Scientist: A tyrosine on a loop, between an acidic helix and a stretch rich in proline and isoleucine, marks this site on an HTH cro/C1-type domain-containing protein.

The target sequence is: MIIKPIKSEQDYEKALERLEVIFDSAENTKEGDEADILSMLIDNYENQHYPIEAPDPIEAIKIRMEEMNLKQKDLVGIIGGKSRVSEILNKKKRLTVDMIRELERVLHISASVLVNNYQLSK

The starting minibinder is: MTREEKRHLPQSASFLSKYMARWFGEPPSLEEIAELMEMIKEEGVEPTPQAVKDAAERFFRRFLQ

How do the two fit together?

Colleague: Structures and outcomes here are all computed, not measured, with each effect drawn from comparing modelled interfaces. That tyrosine is target Y50. The binder's first helix runs past it, from target F23 to the area around target I63, and its third helix adds contacts alongside. Each mutant is compared with the best design so far, the reference.

Scientist: What do binder mutations K18→R and Q50→M do together?

Colleague: The pair is predicted to be severely damaging. In the first helix, R18 keeps the lysine's salt bridges to target D43 and E46 and adds a hydrogen bond to N47, but no longer packs against E46. In the third, M50 rests on target Y50, which the glutamine only grazes. Binder Q11 also loses its hydrogen bond to target Y12. These mixed changes don't explain so large a drop, and neither mutation can be blamed alone.

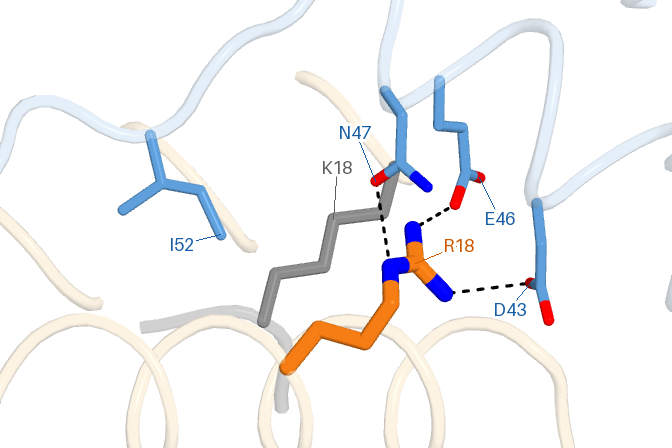
Binder K18→R beside target D43, E46, N47 and I52, with the old side chain gray, the new one orange and target residues blue. Here and below, any dashes link polar atoms that lie close in one sampled model; only those that persist from model to model count as bonds in the text.

Scientist: What about Q11→L in the first helix?

Colleague: It is predicted to be advantageous, and this mutant becomes the reference. Leucine gives up the hydrogen bond to target Y12 but stays against target L16, plausibly a better partner for a nonpolar side chain. Elsewhere, binder R7 gains a salt bridge to target E13, and binder K18 reaches target I52.

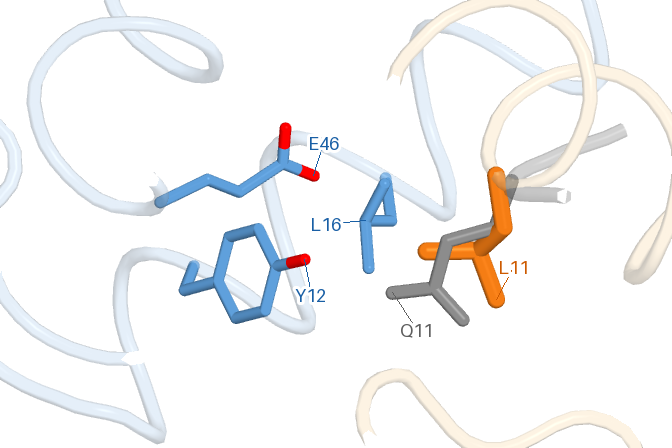
Binder Q11→L with target Y12, L16 and E46.

Scientist: And K53→Q in the third helix?

Colleague: Strongly damaging, according to the prediction. The lysine lies along target Y50 and I52 and hydrogen-bonds to the backbone of P51. Glutamine is shorter and uncharged, so it may be unable to do both jobs, but the mutant has no reliable modelled placement to confirm that.

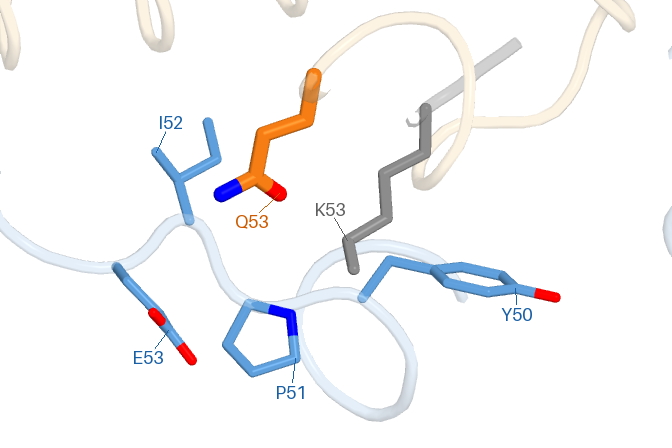
Binder K53→Q with target Y50, P51, I52 and E53.

Scientist: How does F15→K fare, in the first helix?

Colleague: It is predicted to be highly damaging. The phenylalanine ring sits against target E46 and Y50, whereas with lysine the binder's position becomes uncertain. Although a positive charge might seem to suit that glutamate, it apparently cannot replace the ring's packing.

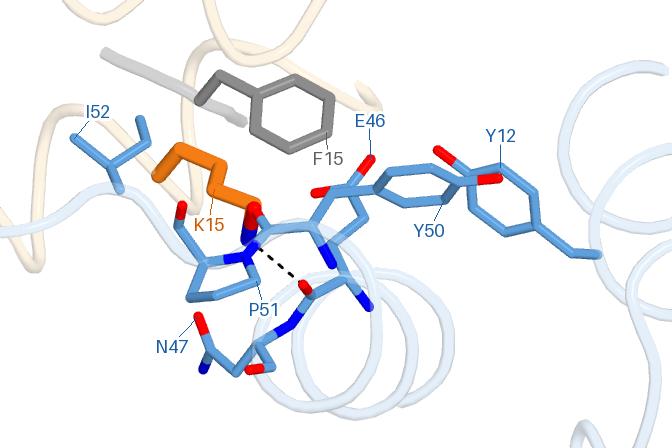
Binder F15→K among target Y12, E46, Y50 and I52.

Scientist: And F15→Q at the same position?

Colleague: That too is predicted to be very damaging, again without a trustworthy arrangement of the chains. Since charged and neutral polar replacements both fare badly, the likely cause is the loss of a broad, nonpolar surface against target E46 and Y50.

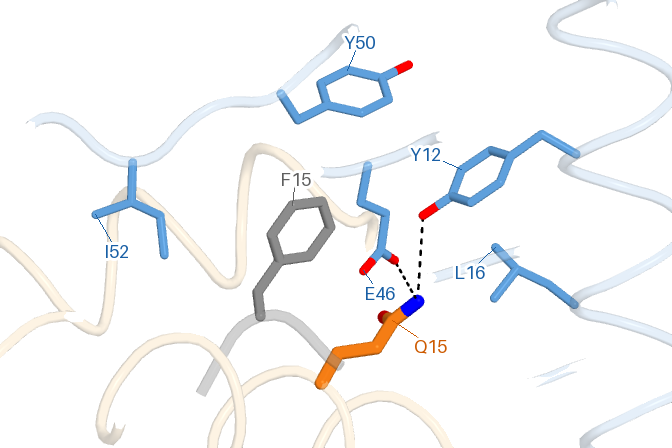
Binder F15→Q with target Y12, L16, E46, Y50 and I52.

Scientist: What happens with Y19→V in the first helix plus F63→R in the binder's tail?

Colleague: The prediction is that they are damaging. Valine still touches target I52, as the tyrosine does, while R63 only brushes target E66 and E67 where the phenylalanine packs against E66. Binder E57 gains a hydrogen bond to the target E53 backbone, but other contacts go, including the bridge from binder R7 to target E13. Losing either ring could matter, and their effects can't be separated.

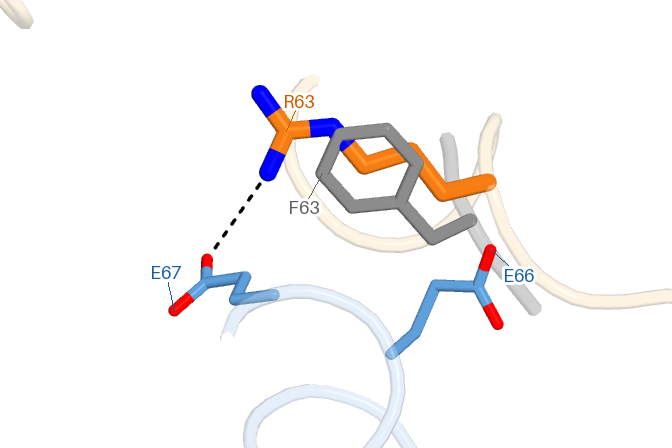
Binder F63→R near target E66 and E67.

Scientist: What does S14→Y do in the first helix?

Colleague: It is predicted to be severely damaging. Serine's small hydroxyl group hydrogen-bonds to target E46. Tyrosine carries its hydroxyl on a bulky ring that may not fit there, though this is an inference, as the mutant cannot be placed with confidence.

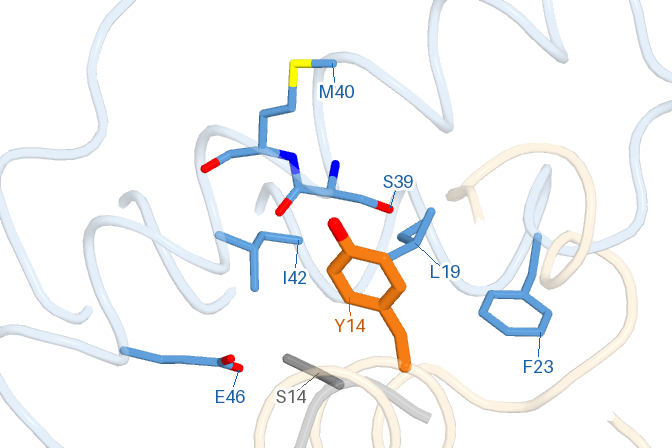
Binder S14→Y, laid onto the reference's pose, with target L19, F23, I42 and E46.

Scientist: And F24→I, at the end of that helix?

Colleague: A large damaging effect is predicted. Phenylalanine nestles against target A60, I63, R64 and I109, whereas isoleucine only skims R64, I109 and nearby target residues. Farther away, binder R7 loses its contacts with target E13 and E20. Being hydrophobic seems insufficient here, and the patch probably needs the ring's reach and flat shape.

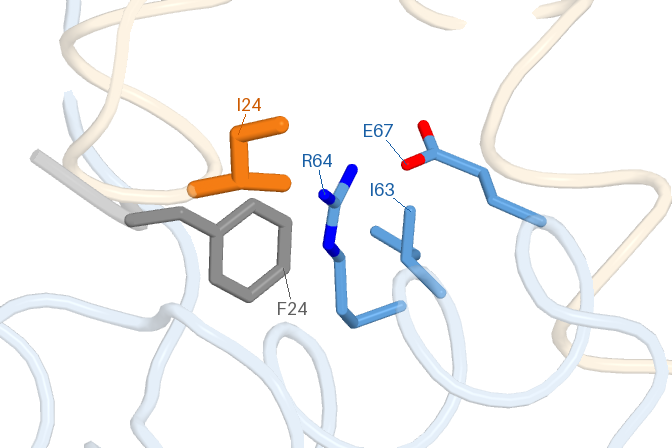
Binder F24→I, with the old binder laid onto the new pose, near target I63, R64 and E67.

Scientist: What about M20→R in the first helix with R61→K in the third?

Colleague: Together they are predicted to be advantageous, and both pass into the reference. Methionine has no consistent target contact, but R20 forms a salt bridge with target E67, despite approaching the like-charged target R64. K61 keeps the arginine's bridges to target E53 and E59. Binder E26 also comes near target E67, another pairing of like charges. The new bridge is a plausible source of the gain, but neither mutation appears alone.

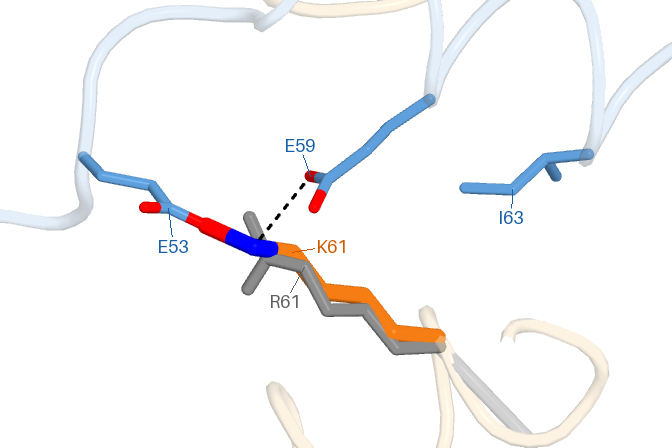
Binder R61→K with target E53, E59 and I63.

Scientist: How does P49→F turn out, in the third helix?

Colleague: This mutation is predicted to be damaging. Phenylalanine keeps the proline's contacts with target Y12 and Y50 and extends to E9 and E13. However, binder P10 comes away from target L19 and E20, and binder A13 from target F23. The extra bulk may gain local contact at the expense of the first helix's fit.

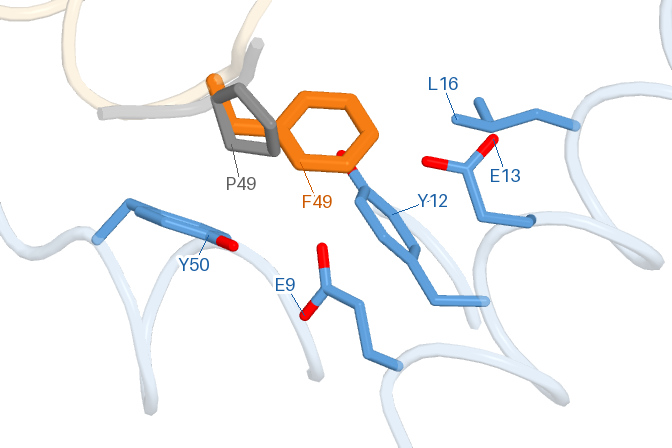
Binder P49→F with target E9, Y12, E13, L16 and Y50.

Scientist: And W23→Y in the first helix?

Colleague: It is predicted to be tolerated, with essentially no change, so the reference keeps tryptophan. That side chain spreads over target E53 through D56, plus E59, A60 and I63. Tyrosine covers less, retaining target P55, A60 and I63, but it hydrogen-bonds to E59, which binder K61 now packs against too. Those additions may offset the smaller ring.

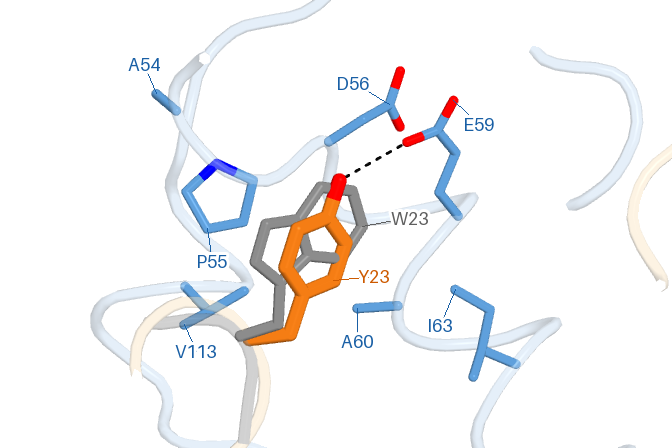
Binder W23→Y with target P55, D56, E59, A60 and I63.

Scientist: What if F15→K is combined with W23→N?

Colleague: The combination is predicted to be strongly damaging. It removes the rings facing target Y50 and the target patch around P55 and A60, and no dependable pose emerges. F15→K alone is very damaging in an earlier reference, so this says little about asparagine itself.

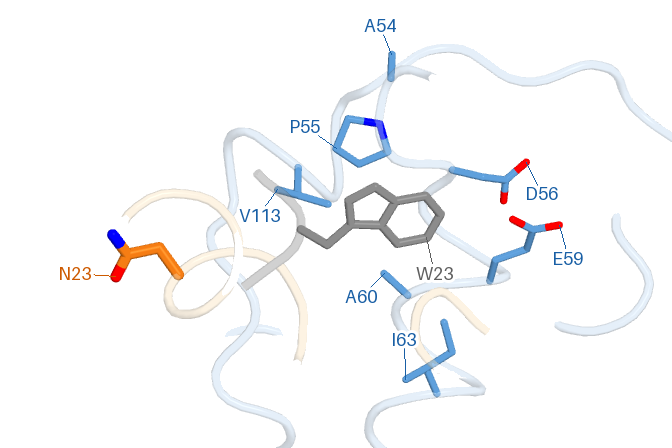
Binder W23→N, laid onto the reference's pose, with target P55, E59, A60 and I63.

Scientist: What does P10→I do, early in the first helix?

Colleague: It is predicted to be advantageous and joins the reference. Isoleucine touches the same target residues as proline: L19, E20 and F23. Around it, binder R3 gains a salt bridge to target E20, binder K6 meets target F23 and binder R7 meets target L16, while binder A13 leaves target F23. Isoleucine has the backbone NH that proline lacks, so a more regular helix may contribute, as may a fuller nonpolar contact.

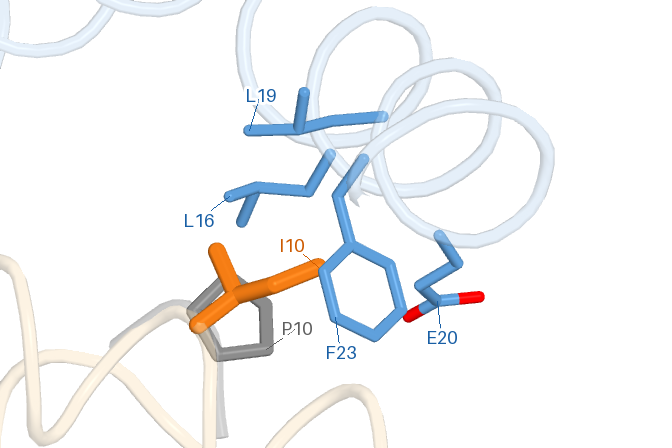
Binder P10→I with target L16, L19, E20 and F23.

Scientist: And R22→P, near the other end of that helix?

Colleague: Here the predicted effect is damaging. Arginine hydrogen-bonds to the target I52 backbone and lies over I52, A54 and P55. Proline trades all that for a hydrogen bond between its backbone and target S110. Binder W23 likewise leaves target E53, A54 and D56 for S110 and V113. Proline may distort the helix and redirect this end of it.

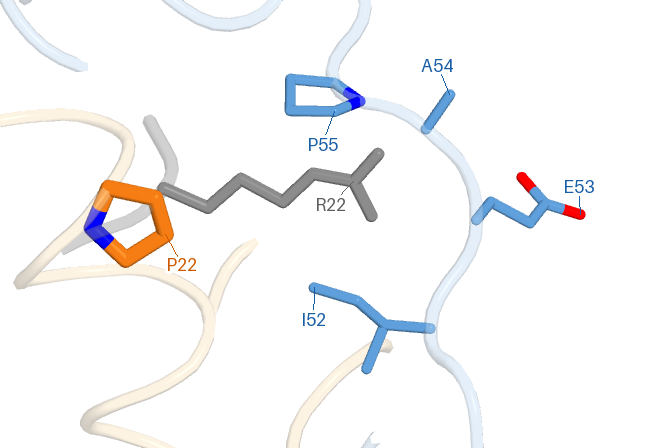
Binder R22→P with target I52, E53, A54 and P55.

Scientist: How about K6→R, near the binder's N-terminus?

Colleague: It is predicted to be tolerated, about level with the reference, which keeps lysine. Arginine stays against target F23 and adds a salt bridge to target D24 and a hydrogen bond to the target E20 backbone. Binder M1 also touches target F23. The contacts don't explain why these additions bring no gain.

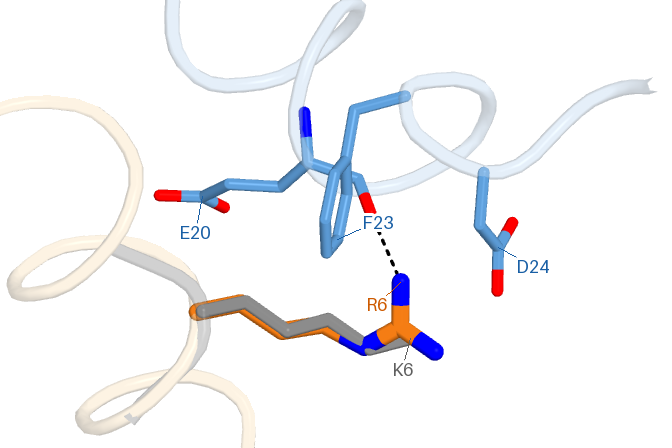
Binder K6→R with target E20, F23 and D24.

Scientist: What does W23→Y do now that binder I10 is present?

Colleague: Again it is predicted to be tolerated, making no real difference, and tryptophan stays. Tyrosine exchanges the broad footprint for packing against target P55 and A60 and a hydrogen bond to E59. Binder K61 gains packing with target E59 but loses its bridge to target E53, while binder E57 moves away from that same like-charged glutamate. Gains and losses appear to balance.

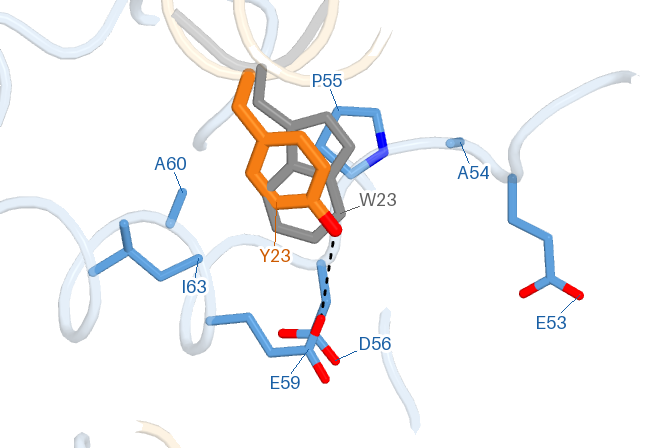
Binder W23→Y with target E53, P55, E59, A60 and I63.

Scientist: Which design ranks highest overall?

Colleague: The one carrying P10→I, Q11→L, M20→R and R61→K. As a set, these are predicted to be strongly advantageous over the start, and the interface is modelled with confidence.

Its sequence is: MTREEKRHLILSASFLSKYRARWFGEPPSLEEIAELMEMIKEEGVEPTPQAVKDAAERFFKRFLQ

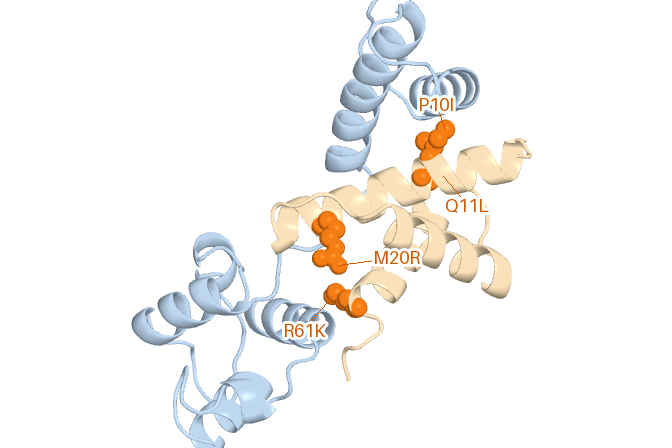
The whole final complex, with the target pale blue, the binder pale orange and side chains that differ from the start as orange spheres.

Scientist: So what does this target want from a binder?

Colleague: The predictions favor a first helix that lays nonpolar side chains along the site. Binder I10 and L11 suit the target's L16, L19 and F23 surface. Rings are favored farther along, with binder F15 against target Y50, binder F24 against target I63 and I109, and either tryptophan or tyrosine at binder position 23.

Among polar contacts, they favor keeping the small binder S14 at target E46, and the long binder R22 and K53 reaching the target loop's backbone. Positive side chains face the acidic surroundings: binder K18 at target D43 and E46, binder R20 at target E67, and binder K61 at target E53 and E59, though none of these is assessed alone.

On the binder, the predictions argue against polar replacements at 15, bulky rings at 14 or 49, isoleucine at 24, glutamine at 53 and proline at 22. They don't reliably reward extra contacts, which seem to help only when the existing anchors stay seated.